# Tuning a minibinder against a RusA family endodeoxyribonuclease

The target is a RusA family crossover junction endodeoxyribonuclease from Eubacteriales.

Target sequence: MEYKFTIPRIPGMNEYTDANRAHYGKGGRMKKKYEDEIIAHIRKQIPSVHMLTKPVLIYYQFYEINGRRDNDNILSCAAKFVQDSLKRAWIIRDDGQKYIPHFYFDTFVDKENPRIEVTITELTEEQAKMTLRELFKDLETG

Starting binder: MTKEELAVEALRAAGRLPREPVAVEVDGVRVELQARPEEYDGEKEVSVFAWVRDDYVIVSLDRDGLRAAGFSDETIDRFLAQ

A model of the two together, with the target as the first chain:
Amino acid sequence: MEYKFTIPRIPGMNEYTDANRAHYGKGGRMKKKYEDEIIAHIRKQIPSVHMLTKPVLIYYQFYEINGRRDNDNILSCAAKFVQDSLKRAWIIRDDGQKYIPHFYFDTFVDKENPRIEVTITELTEEQAKMTLRELFKDLETG
Amino acid sequence: MTKEELAVEALRAAGRLPREPVAVEVDGVRVELQARPEEYDGEKEVSVFAWVRDDYVIVSLDRDGLRAAGFSDETIDRFLAQ
């Protein structure tokens, strides 16, 4: 099974770190606000999703205003916020390797519509134990 | 009322902090809500997750907000200890 949703662009790790410093460790409050927004988007776009019991593969497509942000800055914050949002929304039980054995991403430029597109794919136990390279070959052959 | 205000009024009308989804009607609007204890920056609160009409909203209530919604300190303490 495959589930897709789109959320607005969220802050990078540098922005999150700066907010945490500037607010006496209030980065948790900032993260919560973004998670609340992410959850609202998820619930609105895939309202029928129940808690997934299978391991999942998560694919992030970052549509950036320009190419200036480093991939690790984008990914580390966005992956954390999205995965914690999925957990808080009871879409996944936990974000550990048992439930999210793999995730991957691509970056694009779209000045007019910056966003994150998220695709969640349920895996079999065999697929969850594969390396990502093996998994892509397996998914290509069906 | 805003969807946030409707969610809080539905919690008041429910008269409890439901961990499983419950449905309550407020001013002819069906609200489906559940509550969870959460902690941010070392401070405990309750997050109310609600469907209001065709919108989803999350409202954060600290102790003062929970008291204003009609909950005793004993009920609040028991819920936050989970």
């Amino acid at each position: 099974m495959e589930y897709k949703f789109t959320i607005p662009r969220i802050p990078g790790m540098n922005e999150y770190t700066d907010a945490n410093r500037a607010h006496y460790g209030k980065g948790g409050r900032m993260k919560k606000k973004y998670e609340d927004e992410i959850i609202a988007h998820i619930r609105k776009q895939i309202p029928s999703v129940h808690m997934l019991t299978k391991p999942v593969l998560i694919y992030y497509q970052f549509y950036e205003i320009n190419g200036r942000r480093d991939n690790d800055n984008i990914l580390s914050c966005a992956a954390k916020f999205v995965q914690d949002s999925l957990k808080r929304a009871w879409i996944i039980r936990d974000d550990g390797q048992k439930y999210i054995p793999h995730f991957y991403f691509d970056t694009f430029v779209d000045k007019e519509n910056p966003r994150i597109e998220v695709t969640i794919t349920e895996l079999t136990e065999e697929q969850a134990k594969m390396t990502l390279r093996e998994l892509f070959k397996d998914l290509e052959t069906g | 009322m805003t969807k946030e205000e409707l969610a809080v009024e539905a919690l008041r009308a429910a008269g409890r902090l439901p961990r499983e989804p419950v449905a309550v009607e407020v001013d002819g609007v069906r609200v489906e809500l559940q509550a969870r204890p959460e902690e941010y920056d070392g401070e405990k609160e309750v997050s109310v997750f609600a469907w209001v009409r065709d919108d989803y909203v999350i409202v954060s209530l600290d102790r003062d907000g929970l008291r204003a919604a009609g909950f005793s300190d004993e009920t609040i303490d028991r819920f936050l200890a989970q």

Every structure and binding outcome here comes from computation, and none has been measured.

## The binder's sheet against the target's helices

With S60→T, on strand 4 of the binder, predicted affinity rises. Serine hydrogen-bonds to target K32, and threonine keeps that bond while also packing against the lysine, probably helped by its extra methyl group. Elsewhere, binder Q34 settles against target W90 and binder R36 against target R88, while salt bridges to target K32 and K44 are lost. This mutant becomes the baseline, the design on which further substitutions are made.

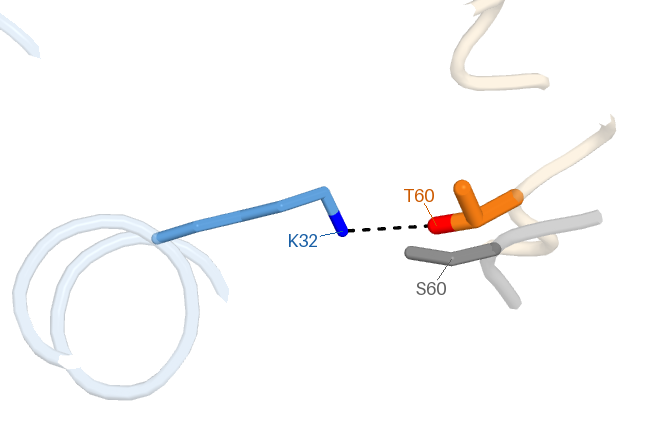
S60→T beside target K32, with the old side chain in gray, the new one in orange and the target in blue. Throughout, dashed lines are the polar contacts of just the one model drawn; only those that persist from model to model count as bonds in the text.

E20→M + W51→E + Y56→F leaves predicted affinity about the same. The binder's loop residue M20 reaches target W90, and F56 adds target A40 to the tyrosine's contacts with target I39 and R43. However, E51 only grazes target R43 and P47, where the broad tryptophan ring lies in the baseline. Gains and losses may cancel, and none of the three is kept.

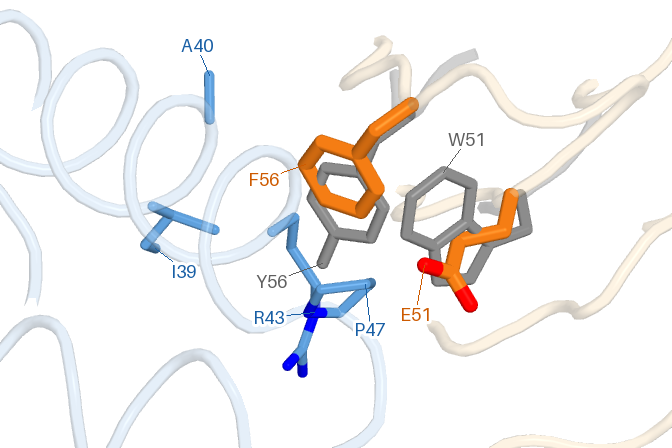
Y56→F and W51→E with target I39, A40, R43 and P47.

E43→M + F49→V, both on strand 3, scores far below the baseline, and the binder can no longer be placed reliably on the target. In such cases, only the old contacts can suggest a cause. Binder E43 merely brushes target R29, whereas F49 rests against target R88. Losing the aromatic ring is a plausible cost, though the pair does not isolate it.

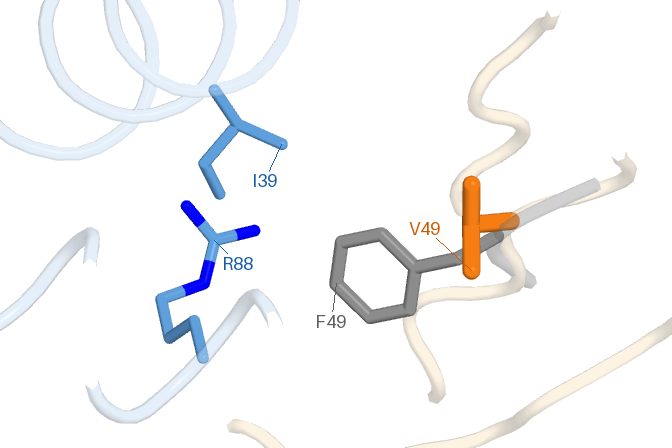
F49→V overlaid on the baseline pose, with target I39 and R88.

## The turn facing target G28 and R29

The modelled interaction gets much weaker with R36→K + Y40→E on strand 2, and no convincing complex forms. Lysine preserves the charge of binder R36, which lies against target R88. Glutamate is the more drastic replacement: Y40 covers target G28, R29 and K32 and hydrogen-bonds to target E35 and R88. A carboxylate would give up the ring's packing and might repel target E35.

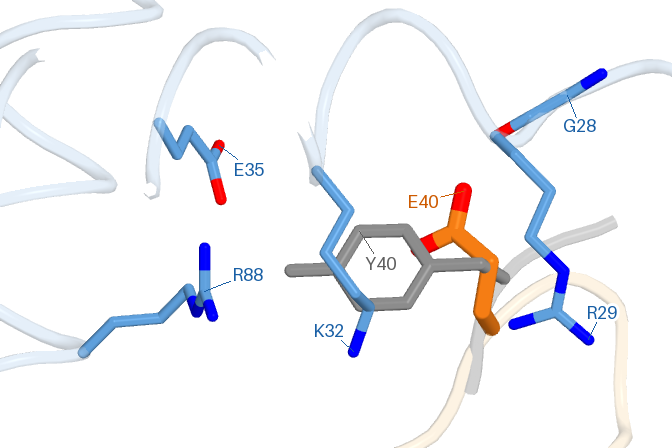
Y40→E among target G28, R29, K32, E35 and R88.

D41→A + Y56→E is predicted to bind far more weakly, with no dependable placement. The binder's loop residue D41 hydrogen-bonds to the backbone of target G28 and R29 and forms a salt bridge with that arginine. Aspartate suits this spot at the start of a helix, where backbone NH groups need partners, and alanine cannot fill the role. The mutant also removes the ring that leans on target I39 and R43, so either loss could be responsible.

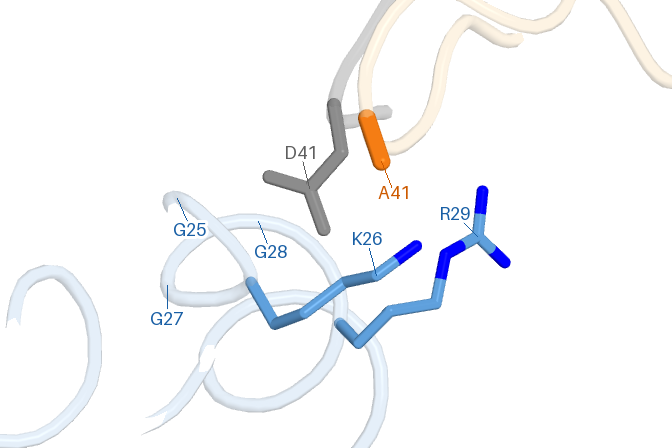
D41→A overlaid on the baseline pose, with target G25 through R29.

For D41→N + E45→W + I58→R, predicted affinity falls steeply and the binding mode becomes uncertain. Binder D41 and E45 both pair with target R29, and both lose their charge. On strand 4, a long, charged arginine replaces the isoleucine that fits against target D36 and I39. Any attraction to that aspartate appears insufficient to rescue the combination.

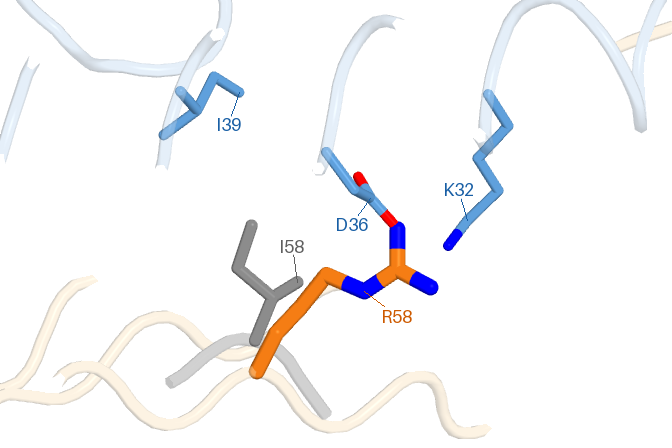
I58→R superimposed on the baseline pose, with target K32, D36 and I39.

E45→Q + Y56→E scores far below the baseline and yields no trustworthy complex. Glutamine is about the size of binder E45 but cannot form its salt bridge to target R29. Glutamate at 56 again removes aromatic packing against target I39 and R43. Its presence in two poor mutants makes it suspect, although neither tests it alone.

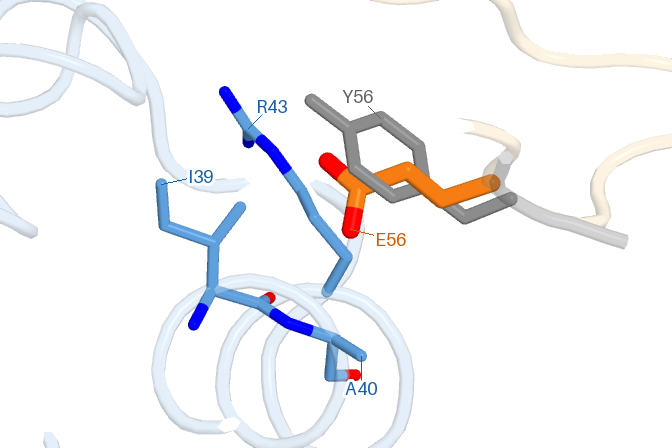
Y56→E overlaid on the baseline pose, with target I39, A40 and R43.

With D41→N + F49→H, the modelled interaction weakens sharply, leaving the binder's position unresolved. Asparagine could still accept hydrogen bonds from the target backbone, but it lacks the charge that complements target R29. Histidine offers target R88 a smaller, more polar ring than phenylalanine. Roughly preserving shape seems inadequate at one or both sites.

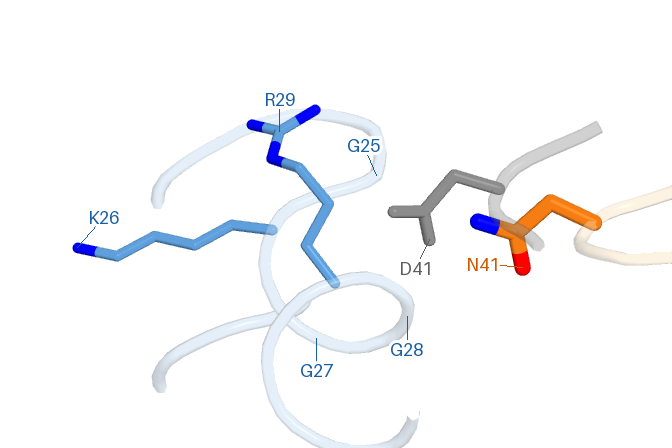
D41→N next to target G25 through R29.

## The periphery and the patch at target I39

P21→L, in a binder loop, is predicted to bind more weakly. Neither residue makes lasting contact with the target. Binder Q34 and R36 lose their packing against target W90 and R88, while salt bridges to target R29 and K44 appear. The effect looks indirect, perhaps because the rigid proline helps hold the neighbouring structure in place.

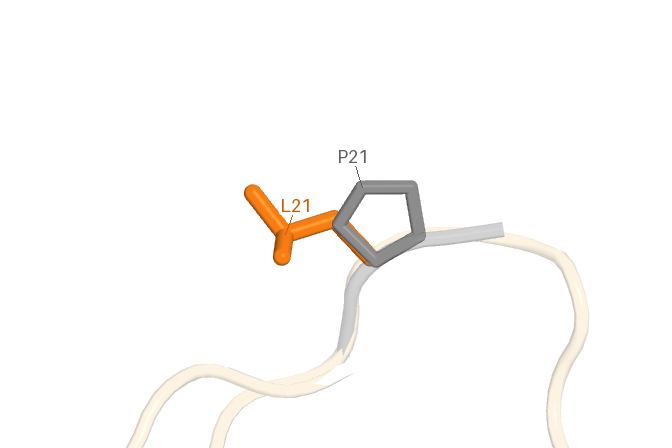
P21→L with the old binder laid onto the new pose and no target residue near enough to draw.

I58→M makes predicted affinity fall sharply, and no well-defined complex remains. As a lone substitution, it shows that this binder position is sensitive. The compact, branched isoleucine sits against target D36 and I39, whereas methionine is longer and more flexible. Both are hydrophobic, so shape probably matters here.

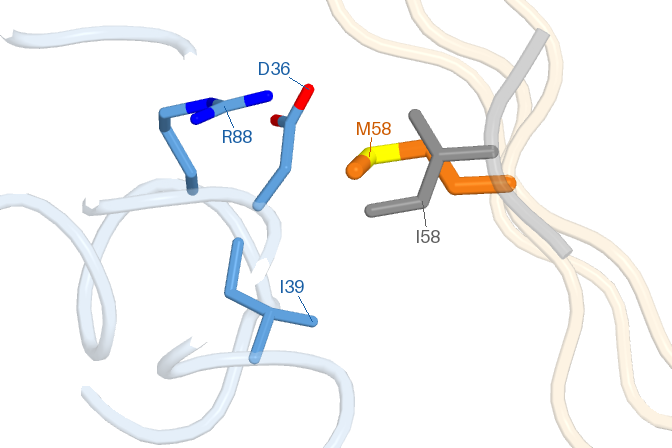
I58→M with target D36, I39 and R88.

The binder mutant A35→S + K44→R is predicted to bind much more tightly. S35, on strand 2, only skims target W90, and position 44, on strand 3, has no persistent target contact before or after. Binder D55 regains its salt bridge to the target's own K44, but that also happens with P21→L. The contacts therefore do not explain so large a gain. Both substitutions enter the baseline.

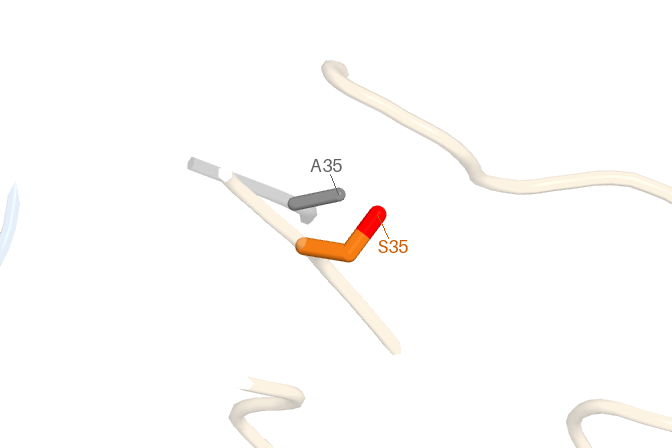
A35→S, with no target residue close enough to be shown.

## Strand 2 and its neighbours, from target G28 to W90

R36→P + T60→I scores far below the new baseline, without a reliable bound arrangement. Binder R36 hydrogen-bonds to the backbone of target R88 and lies against target R88 and W90. Proline would remove that reach and could distort the strand. Isoleucine keeps the branching of T60 but lacks the hydroxyl that bonds to target K32.

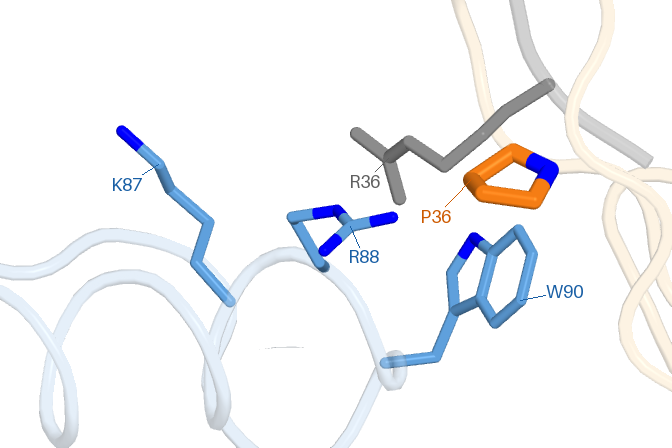
R36→P superimposed on the baseline pose, with target K87, R88 and W90.

With V8→I + R36→K + V57→I, the modelled interaction gets stronger. Binder K36 reproduces the arginine's hydrogen bond and its packing against target R88 and W90, although binder D41 loses its salt bridge to target R29. Positions 8, in helix 1, and 57, on strand 4, make no sustained target contact and might improve the binder's internal packing. No single substitution can be credited, and all three are carried forward. Since lysine is tolerated here, Y40→E looks the likelier cause of the earlier drop with R36→K + Y40→E.

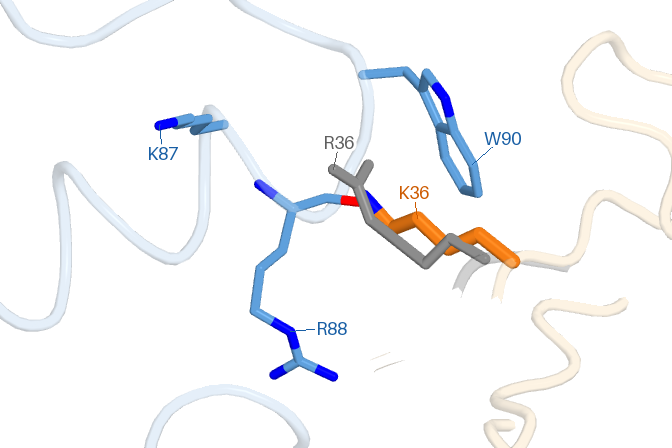
R36→K beside target K87, R88 and W90.

Y40→L + D41→K + I58→L lowers predicted affinity greatly, and the binder finds no clear placement. Leucine at 40 cannot make the tyrosine's hydrogen bond to target R88. Lysine at 41 cannot accept backbone hydrogen bonds as aspartate does, and brings positive charge near target K26 and R29. Leucine at 58 moves the branch point at a site that already appears sensitive to shape.

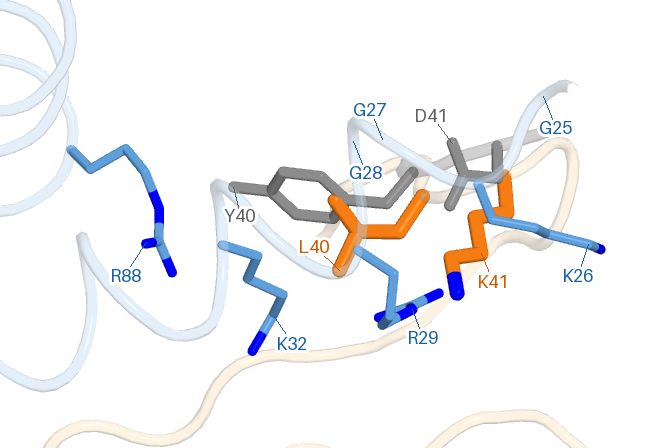
Y40→L and D41→K overlaid on the baseline pose, with target G25 through R29, K32 and R88.

Q34→M + S35→H is predicted to bind far more weakly, and its bound geometry is uncertain. In the baseline, binder Q34 rests against target W90, which S35 touches only lightly. Losing the polar amide or adding a bulky ring may disturb this part of the strand, but these modest contacts give no firm explanation.

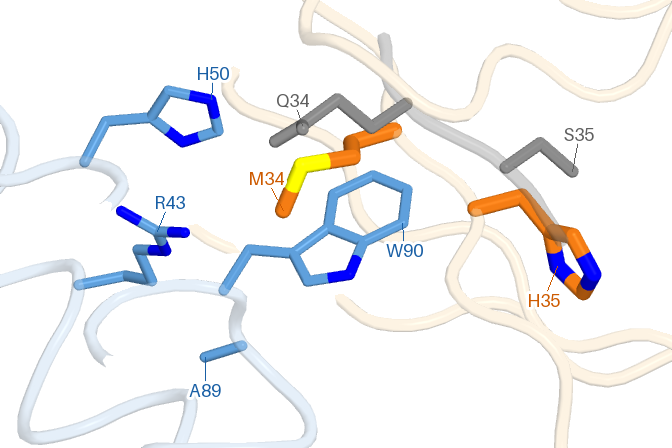
Q34→M and S35→H with target R43, H50, A89 and W90.

The modelled interaction is much weaker for S35→A + E43→P + E45→D, which gives no credible complex. Binder E45 bridges to target R29 and K32, and the shorter aspartate may not reach them despite having the same charge. Proline could deform strand 3, while alanine at 35 undoes half of an earlier favorable pair. Any of these may contribute.

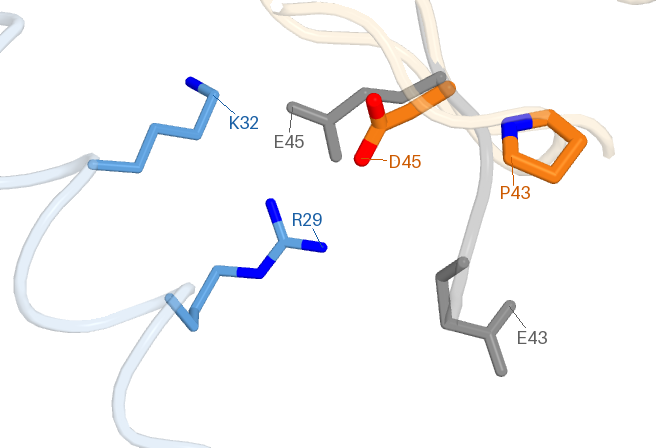
E45→D and E43→P laid onto the baseline pose, with target R29 and K32.

R19→K + E38→D + F49→S scores far below the baseline and cannot be positioned with confidence. The binder's loop residue R19 has a backbone hydrogen bond with target W90, which lysine could in principle retain. Shortening E38 may strain its salt bridge to target R88, and serine at 49 removes a ring that now touches target I39 and W90. These two seem the more probable causes.

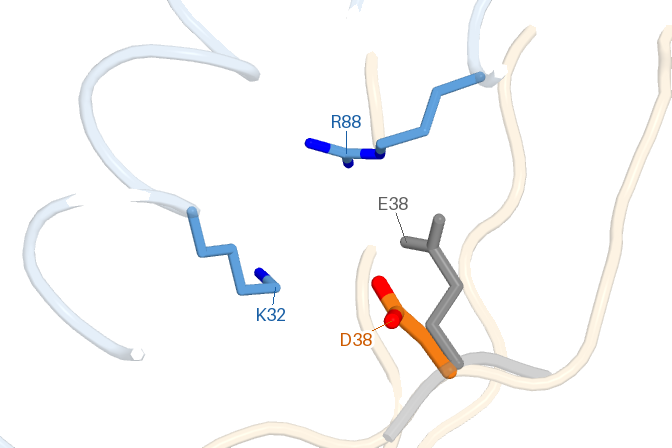
E38→D with target K32 and R88.

With E38→W + D55→Q, predicted affinity falls a long way. Binder W38 spreads across target D84, K87 and R88 but gives up the salt bridge to that arginine, and Q55 loses the bridge to target K44. Binder K36 also loses its hydrogen bond to the target backbone, and D41 its packing against target K26 and G28. New contacts, including a hydrogen bond from binder S47 to target R88, apparently do not make up for these losses.

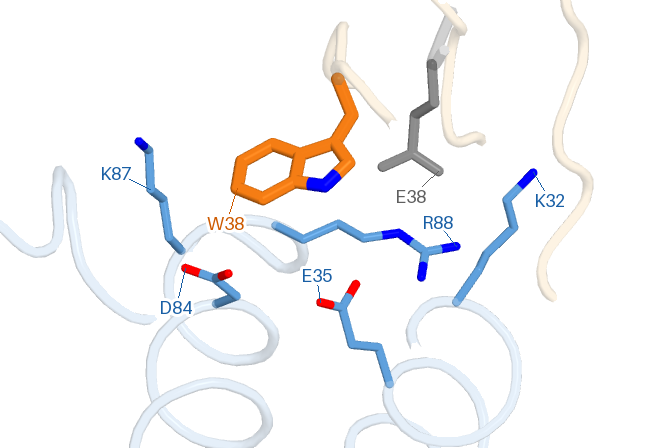
E38→W among target K32, E35, D84, K87 and R88.

Q34→R + K36→E + Y56→D makes the modelled interaction far weaker, with no settled binding mode. The first two substitutions alter both binder side chains on strand 2 that lie firmly against target W90, and the third removes the ring resting on target R43. Acids near target R88 and R43 might look complementary, but they probably cannot replace the existing packing and backbone hydrogen bond.

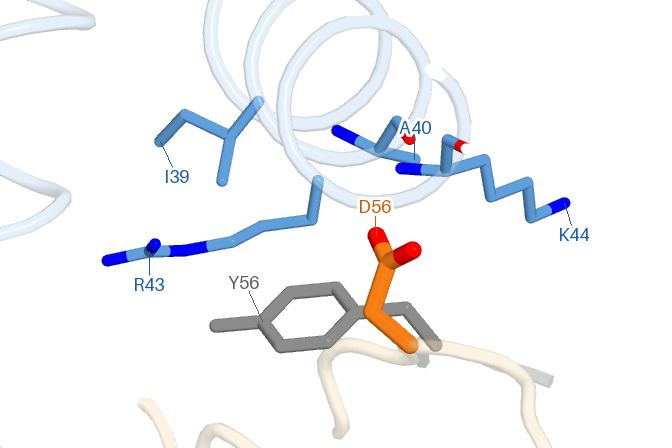
Y56→D overlaid on the baseline pose, with target I39, A40, R43 and K44.

## The whole interface

The best design carries V8→I + A35→S + R36→K + K44→R + V57→I + S60→T. It is predicted to bind far more tightly than the starting binder, and its interface is modelled with confidence.

Final binder: MTKEELAIEALRAAGRLPREPVAVEVDGVRVELQSKPEEYDGEREVSVFAWVRDDYIIVTLDRDGLRAAGFSDETIDRFLAQ

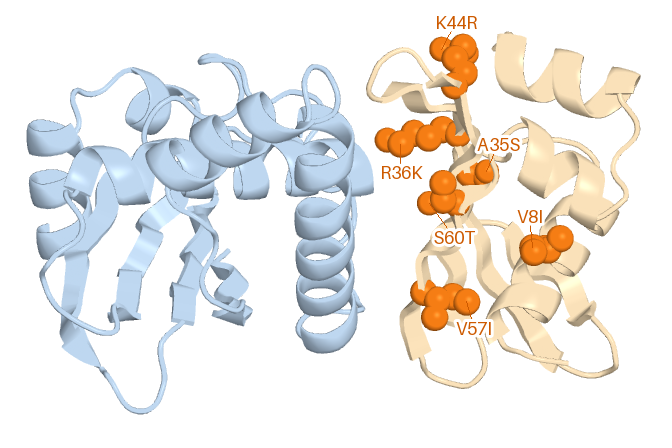
The final complex, with the target in pale blue, the binder in pale orange and side chains that differ from the start as orange spheres.

The predictions favor a sheet that meets this target's basic residues with both acidic and aromatic side chains. The clearest evidence comes from single substitutions in the binder: threonine over serine at 60, to bond with and pack against target K32; isoleucine over methionine at 58, against target D36 and I39; and proline over leucine at 21.

The other preferences are inferred from combined substitutions. They point to glutamate at binder position 38 for target R88 and at 45 for target R29 and K32, with aspartate at 41 for the backbone at the start of the target helix. Aromatic rings appear to suit binder positions 40, 49 and 56. Near target R88 and W90, the predictions favor lysine or arginine at binder position 36, alongside Q34. Binder S35 and R44 are favored as a pair, though the reason is unclear.

The changes to avoid, by these predictions, are trading the rings at 40, 49 and 56 for small or acidic side chains, shortening or neutralizing the acids at 38, 41 and 45, and putting proline into the contacting strands.